User: A proline sits in a loop of my target, a tetratricopeptide repeat protein from Comamonadaceae, and a nanobody is modelled against it.

Target: MDPRAQKEAQLTEALNAYAEGQFDEAIVKLTPLADAPELPLTLQIKARKFMAFSHCAAGRPRPCRQQFELALEQDPTFQLTEAEKGHPVWGREFINARNAARSKRNTRKTS

Starting nanobody: QVQLVESGGGLVQPGRSLRLSCAASGYPISMMYMAWYRQAPGKQRELVASISIRGRAKYADSVKGRFTISRDNGKNTVYLQMNSLKPEDTAVYYCNVYGSDYWGQGTQVTVSS

Structure prediction before any mutation:
């Protein structure tokens, strides 16, 4: 199996683990994918997004926000889908991550 | 923003059945890990059942084989089918988005002999 196909298969496995509520298993599988050069940026960002989702659903809001911040550093245009916006578990953490990214930009401009 | 409304509680005799409903609004339950909790007078709230996004259910030992959690994503509703009810099942039953502080108002279930 070529390296990209192997990593896409692992992404699928990680998303299944998330869907079954196996959040730590999902994070372990997603970690090597989030910056894997074999994957296009869109799939790297998807891996990082689901790491955030998994942390939040496991009751770990700080790591959840950190993954969103990393996704926004990697791609400033990163946005949650319409179906994901306002989610009661991670929606607030994404807003907080966006605000932190804006605050960092504003601080650099005014300093 | 998400709102949860429980219904279906009531007064029943031991051995009878009830079906509780949790109608969610504001966001689709298809993206949420959902749970039922209960709280008897003078006791702490306890997890009764949970259901994953894929539909995998988990149950407290005290209700296994008697209760069934299910979800209908099209109706944005979670159910708790409670069979073979016992007096010790008497409680206020709450629907919850797992991992959050979003709770319904609760529905009273009373099982009296």
């Amino acid at each position: 199996m070529d390296p990209r196909a192997q990593k896409e298969a692992q992404l699928t496995e990680a998303l299944n683990a998330y869907a079954e509520g196996q959040f730590d298993e999902a994070i372990v599988k997603l970690t090597p994918l989030a910056d894997a050069p074999e994957l296009p940026l869109t799939l790297q960002i998807k891996a990082r997004k689901f790491m955030a989702f998994s942390h939040c659903a496991a009751g770990r809001p700080r790591p959840c926000r950190q993954q969103f911040e990393l996704a926004l550093e990697q791609d400033p245009t990163f946005q949650l889908t319409e179906a994901e916006k306002g989610h009661p578990v991670w929606g607030r953490e994404f807003i907080n991550a966006r605000n932190a990214a804006r605050s960092k930009r504003n601080t650099r401009k005014t300093s | 923003q998400v709102q949860l409304v429980e219904s279906g509680g009531g007064l029943v005799q031991p051995g009878r059945s009830l079906r509780l409903s949790c109608a969610a609004s504001g966001y689709p339950i298809s993206m949420m890990y959902m749970a039922w909790y209960r709280q008897a007078p003078g006791k702490q709230r306890e997890l009764v059942a949970s259901i994953s996004i894929r539909g995998r259910a988990k149950y407290a030992d005290s209700v296994k084989g008697r209760f069934t959690i299910s979800r209908d994503n099209g109706k944005n509703t979670v159910y708790l089918q409670m069979n073979s009810l016992k007096p010790e099942d008497t409680a206020v039953y709450y629907c919850n988005v797992y991992g959050s502080d979003y709770w319904g108002q609760g529905t009273q279930v009373t099982v009296s002999s």

Where do they meet?

Model: With each chain numbered sequentially, that is the target's Pro88, touched by the binder's Val2, Met32, Val97 and Tyr102. Nearby, the binder's Tyr33 and CDR2 cover the target stretch from Asn16 to Phe23. All structures and outcomes here are computed predictions, untested by experiment. Substitutions are in the binder, and each mutant is compared with the baseline, the best design so far.

User: What do Tyr27→Trp, Arg54→Val and Tyr98→Met do to binding?

Model: Negative, as predicted. Tyr27 rests on the target's Gly86, Arg54 bonds to its Asn16 and Glu20, and Tyr98 is peripheral. Valine cannot make those polar bonds, but the mutant has no reliable placement, so the cause is unclear.

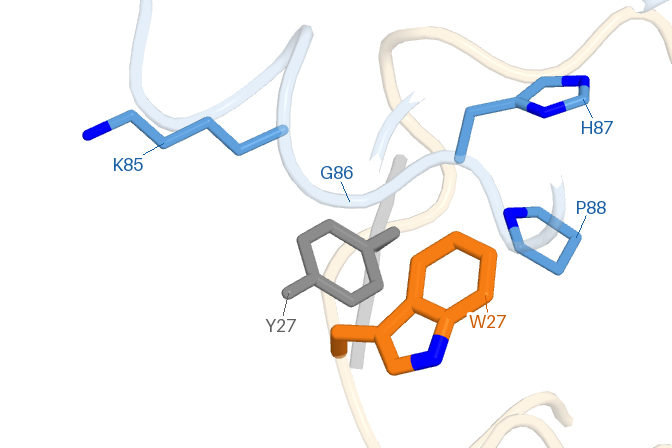
Tyr27→Trp near the target's Gly86 and Pro88, with the old side chain gray, the new one orange and target residues blue. Each close-up shows one of several predicted models, with close polar atoms joined by dashes; a bond that most other predictions lack is treated as absent in the text.

User: Is Tyr33→Arg with Tyr102→Gln likely to gain or lose affinity?

Model: It is predicted to lose affinity, and its position is uncertain. Both substitutions remove rings, one from the target's Gly21 and Phe23, the other from its Pro88. Flexible polar chains may cover these surfaces poorly.

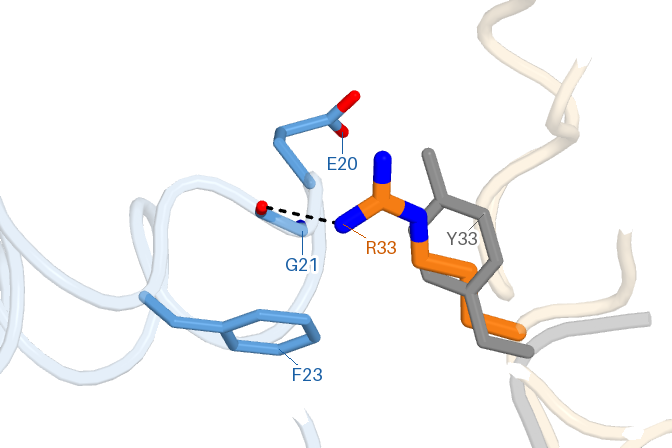
Tyr33→Arg near the target's Gly21 and Phe23.

User: Do Arg54→Tyr and Ser100→Phe compromise binding?

Model: Yes, in the prediction, which finds no dependable pose. Tyrosine cannot keep Arg54's salt bridge to the target's Glu20, and phenylalanine adds bulk where serine grazes its Val89. Either could matter.

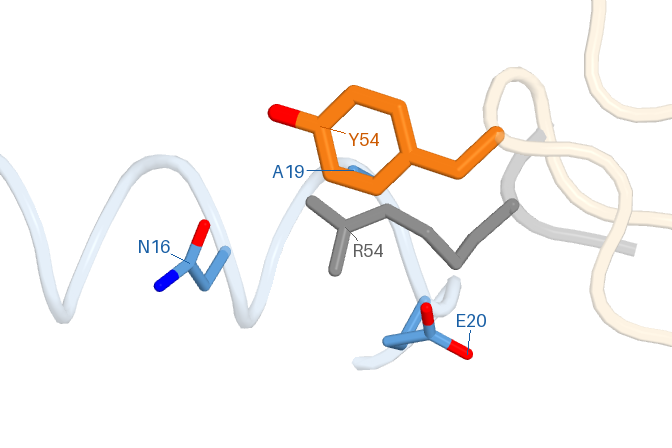
Arg54→Tyr near the target's Asn16, Ala19 and Glu20.

User: What is the effect of Gly99→Ile?

Model: Negative, by prediction, with no clear placement. Gly99 skims the target's Ala57 and Val89, and a branched side chain might crowd them or strain CDR3.

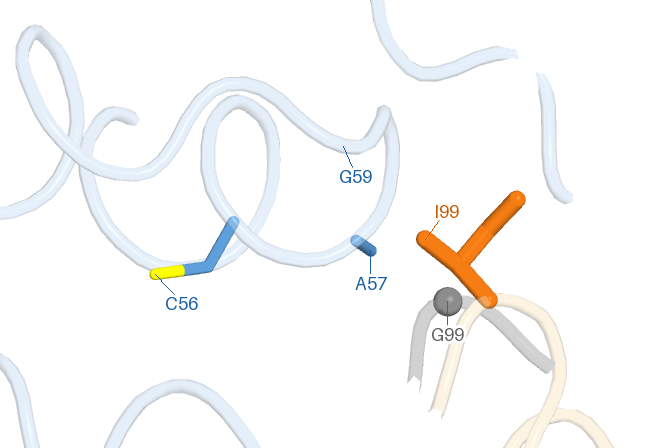
Gly99→Ile near the target's Cys56, Ala57 and Gly59.

User: How would you assess Tyr27→Met, Tyr33→Thr and Arg56→Glu?

Model: Expect lower affinity. Two contacting rings go, and Arg56's salt bridge partner, the target's Glu20, could now face a like charge. Without a trustworthy pose, these explanations remain tentative.

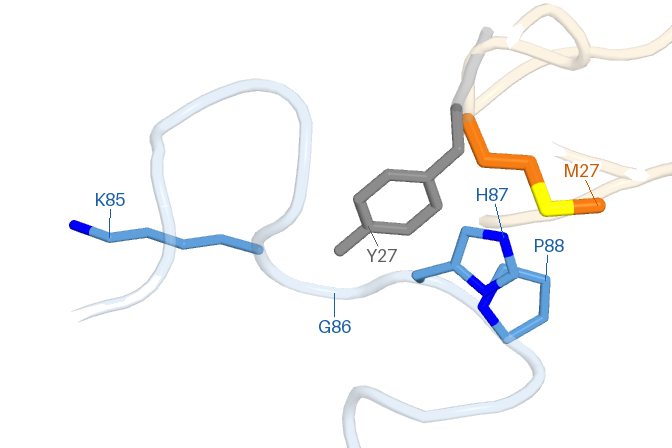
Tyr27→Met near the target's Gly86 and Pro88, with the mutant laid onto the earlier design's pose.

User: Does binding suffer with Ser52→Pro and Gly99→Pro?

Model: It is predicted to, and the complex is poorly defined. Ser52 lies against the target's Glu20, and Gly99 near its Ala57. Prolines restrict the backbone and could distort either loop.

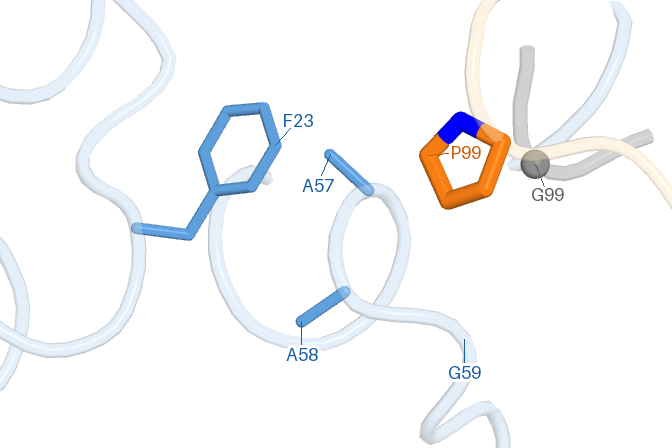
Gly99→Pro near the target's Ala57, Ala58 and Gly59.

User: What does Ile53→Leu do?

Model: The predicted effect is positive, making this the baseline. Leucine keeps the backbone hydrogen bond to the target's Ala19. It gives up contact with the target's Tyr18, which the binder's Tyr33 picks up, so the altered branching may help its neighbour settle.

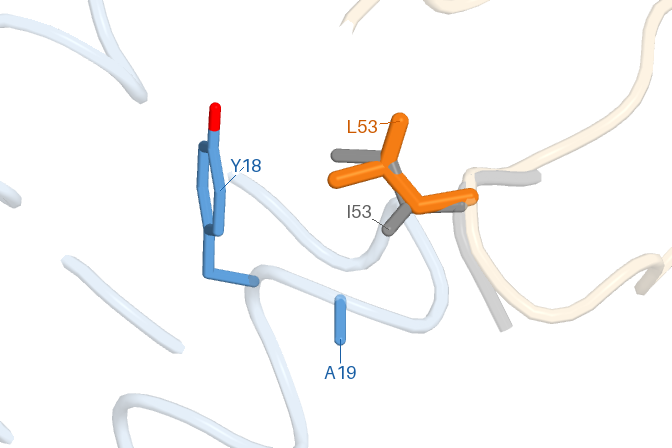
Ile53→Leu near the target's Tyr18 and Ala19.

User: Would Tyr27→Asn with Tyr102→Lys raise or lower affinity?

Model: Lower it, the prediction says. In this baseline, Tyr27 bonds to the backbone of the target's Ala83 and covers Gly86, His87 and Pro88. Asparagine keeps the bond but loses the last two. Lys102 still reaches Pro88, and the binder's Met31 gains the target's Trp90 but loses its bond to His87. The hydrogen bond apparently cannot stand in for the ring.

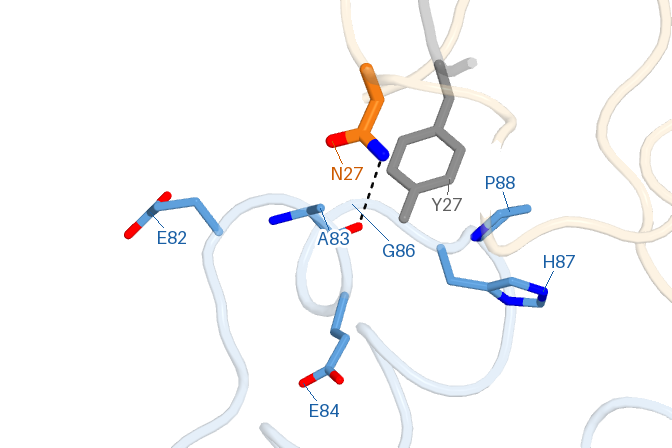
Tyr27→Asn near the target's Ala83, Gly86, His87 and Pro88.

User: Does Tyr98→Lys compromise binding?

Model: No, it roughly matches the baseline in the prediction and is not kept. Both side chains only brush the target's Ala57 and Val89, which may explain the tolerance.

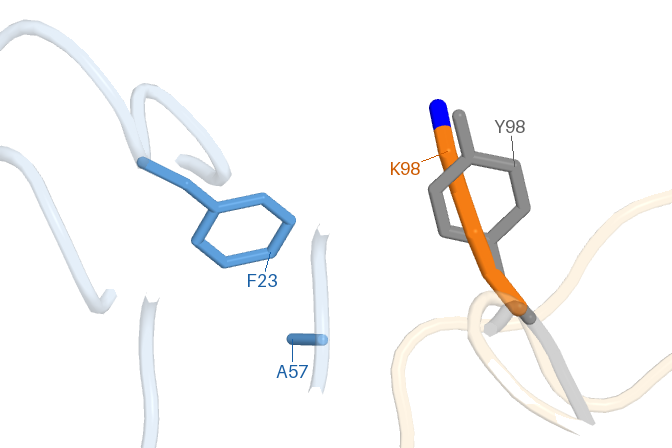
Tyr98→Lys near the target's Phe23 and Ala57.

User: What is the effect of Tyr27→Trp alone?

Model: Strongly negative, as computed, with no reliable pose. Tryptophan is larger and lacks tyrosine's hydroxyl, so it may fit badly between the target's Ala83 and Pro88. Being aromatic seems insufficient.

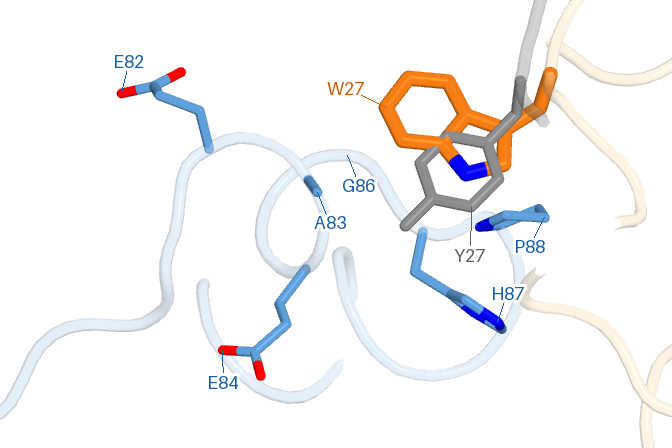
Tyr27→Trp near the target's Ala83, Gly86, His87 and Pro88.

User: Should Met32→Leu with Gly99→Asn gain or lose affinity?

Model: A large gain is predicted, and both enter the baseline. Leu32 keeps methionine's contacts with the target's His87 and Pro88. Where glycine only grazed the surface, Asn99 bonds to the backbone of the target's Ala57 and touches Gly59. Isoleucine could not offer that polar bond, though leucine may share the credit.

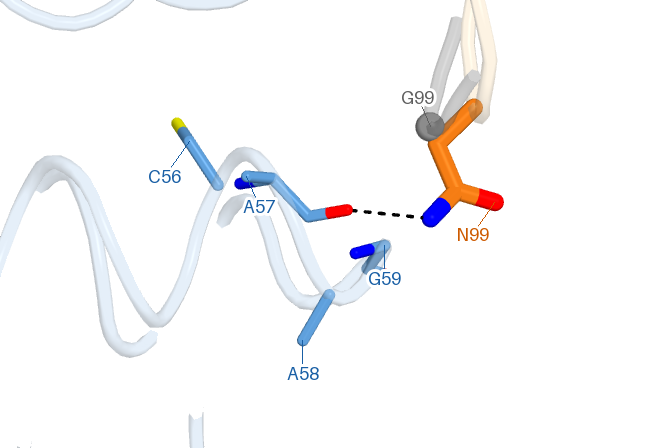
Gly99→Asn near the target's Ala57 and Gly59.

User: Do Tyr33→Phe, Arg54→Leu and Tyr98→Thr hurt binding?

Model: No, they are a predicted improvement, and all carry forward. Phe33 loses tyrosine's bond to the target's Tyr18 backbone but keeps touching Tyr18, Gly21, Phe23 and Ala57, adding Ala19. Position 54 trades its bond to the target's Asn16 for a backbone bond to Ala19, to which the binder's Ser52 also bonds. Thr98 remains marginal. A closer fit around Ala19 may be the benefit.

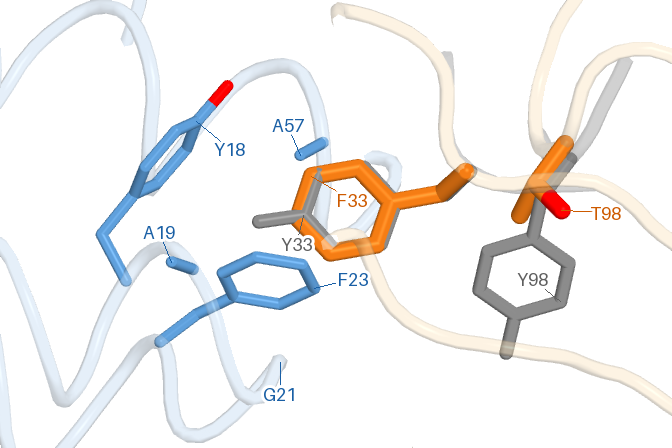
Tyr33→Phe and Tyr98→Thr near the target's Tyr18, Ala19, Phe23 and Ala57.

User: What do Ile29→Leu and Asp101→Gly do?

Model: Positive, by prediction, so both join the baseline. Neither position steadily touches the target before or after, so contacts do not explain it.

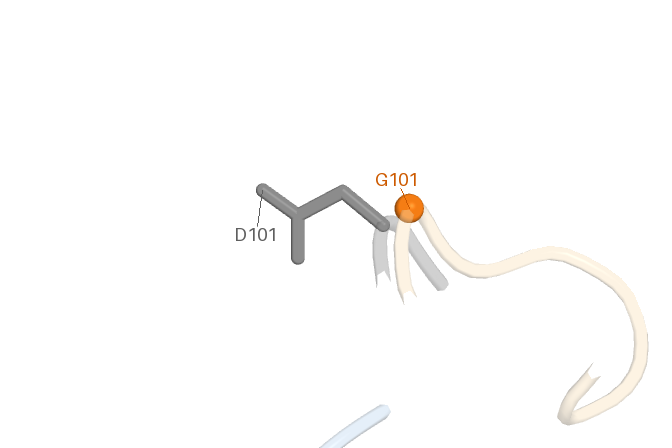
Asp101→Gly, with no target residue close enough to draw.

User: How would you assess Leu54→Arg?

Model: Predicted affinity holds about level, and leucine stays. Arginine regains the bond to the target's Asn16 but loses the backbone bond to Ala19, while the binder's Leu53 leaves Tyr18. This suggests the earlier gain owed little to leucine at 54.

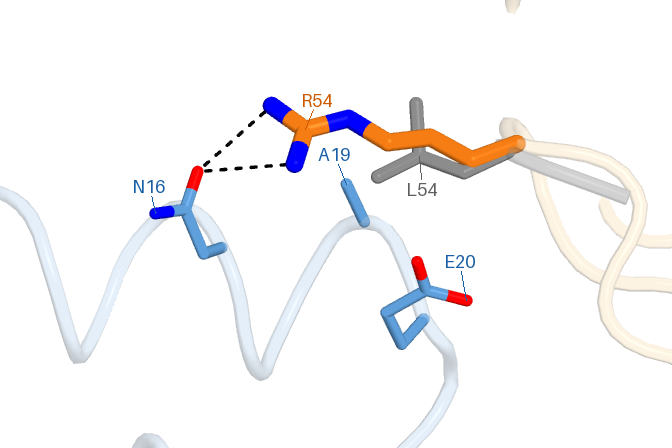
Leu54→Arg near the target's Asn16, Ala19 and Glu20.

User: Do Phe33→Met and Leu53→Tyr compromise binding?

Model: Yes, severely in the prediction. Met33 retains only the target's Gly21 and Phe23. Tyr53 still touches Tyr18 and Ala19 but loses the backbone bond, and the binder's Ser52 loses a bond to Glu20. Thinner coverage and a displaced CDR2 could both contribute.

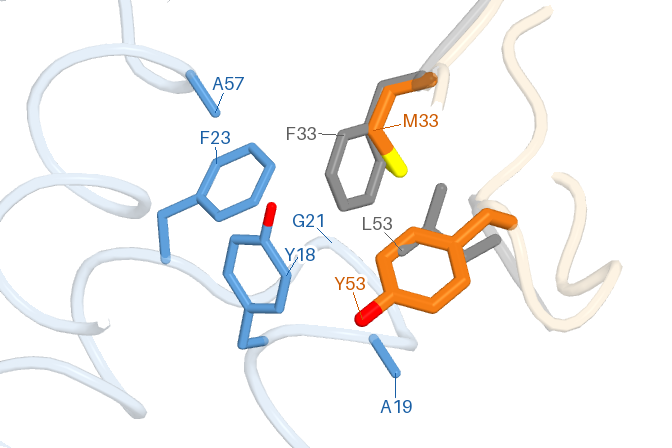
Phe33→Met and Leu53→Tyr near the target's Tyr18, Ala19, Gly21 and Phe23.

User: What is the effect of Tyr27→Met, Leu53→Ile and Tyr102→Asn?

Model: The computed effect is negative. Met27 loses the target's Ala83 and Pro88, Ile53 loses Tyr18, and Asn102 makes no lasting contact. The binder's Leu32 also leaves His87 and Pro88. Although its Val97 gains Pro88, the cluster around the proline appears to loosen.

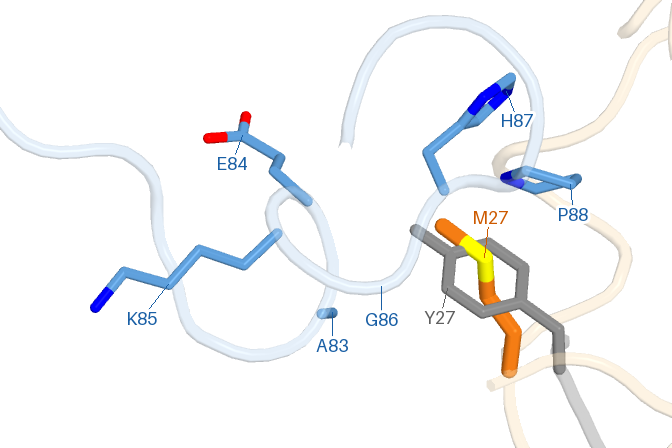
Tyr27→Met near the target's Ala83, Gly86, His87 and Pro88.

User: Is affinity likely to rise or fall with Tyr27→Ala and Phe33→Ile?

Model: It is predicted to fall sharply. Ala27 scarcely reaches the target's Gly86, and Ile33 keeps only Phe23. Both patches lose a broad ring, and new Pro88 contacts from the binder's Val97 and Ser100 seem not to compensate.

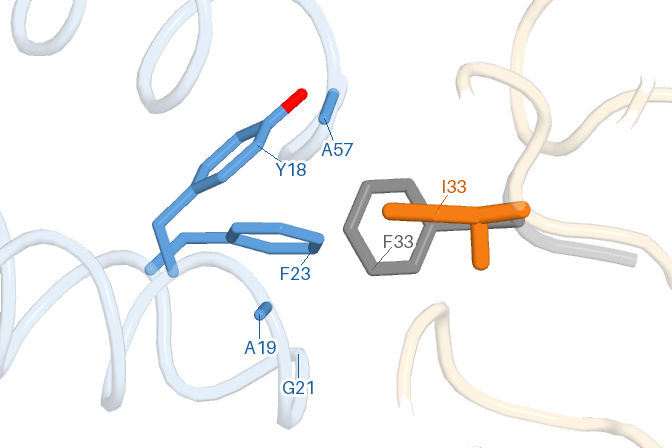
Phe33→Ile near the target's Tyr18, Ala19, Phe23 and Ala57.

User: Does Phe33→Ile with Tyr102→Trp compromise binding?

Model: Yes, the predicted loss is large. Trp102 keeps contact with the target's Pro88, but Ile33 again holds only Phe23, and the binder's Ser52 loses its Glu20 bond. That implicates position 33, though isoleucine never appears there alone.

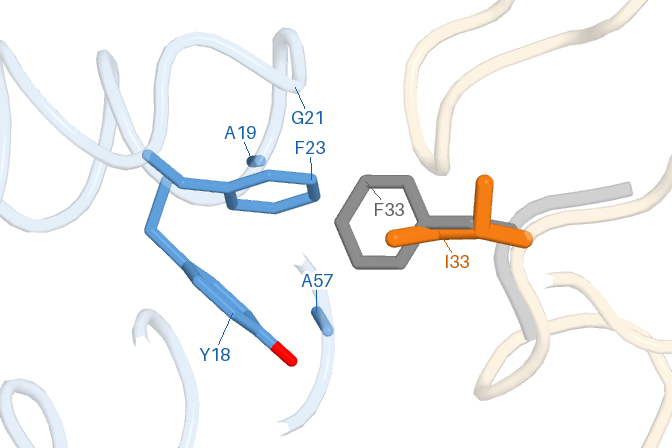
Phe33→Ile near the target's Tyr18, Gly21, Phe23 and Ala57.

User: Which design is best overall?

Model: The one carrying Ile29→Leu, Met32→Leu, Tyr33→Phe, Ile53→Leu, Arg54→Leu, Tyr98→Thr, Gly99→Asn and Asp101→Gly. It is predicted to bind far better than the start, with a confidently modelled interface.

Final nanobody: QVQLVESGGGLVQPGRSLRLSCAASGYPLSMLFMAWYRQAPGKQRELVASISLLGRAKYADSVKGRFTISRDNGKNTVYLQMNSLKPEDTAVYYCNVTNSGYWGQGTQVTVSS

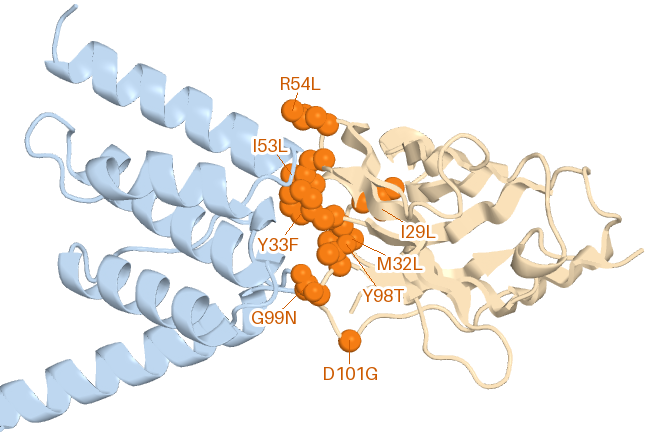
The final complex, with the target pale blue, the binder pale orange and side chains that differ from the start as orange spheres.

User: What does this target want from a binder?

Model: The predictions favor covering two patches with rings. At the target's Ala83 to Pro88, they favor the binder's Tyr27, supported by Met31, Leu32, Val2 and Tyr102. At the target's Tyr18 to Phe23, they favor phenylalanine or tyrosine at binder position 33, with Ser52 and Leu53 bonding to the backbone of Ala19. A small polar side chain, Asn99, suits the backbone of the target's Ala57. Position 54 accepts leucine or arginine, and 98 is tolerant.

The predictions disfavor tryptophan at 27 and isoleucine at 99. Less certainly, since these changes come in combinations, they disfavor removing the rings at 27, 33 or 102, placing tyrosine at 53 or glutamate at 56, and putting prolines at 52 and 99.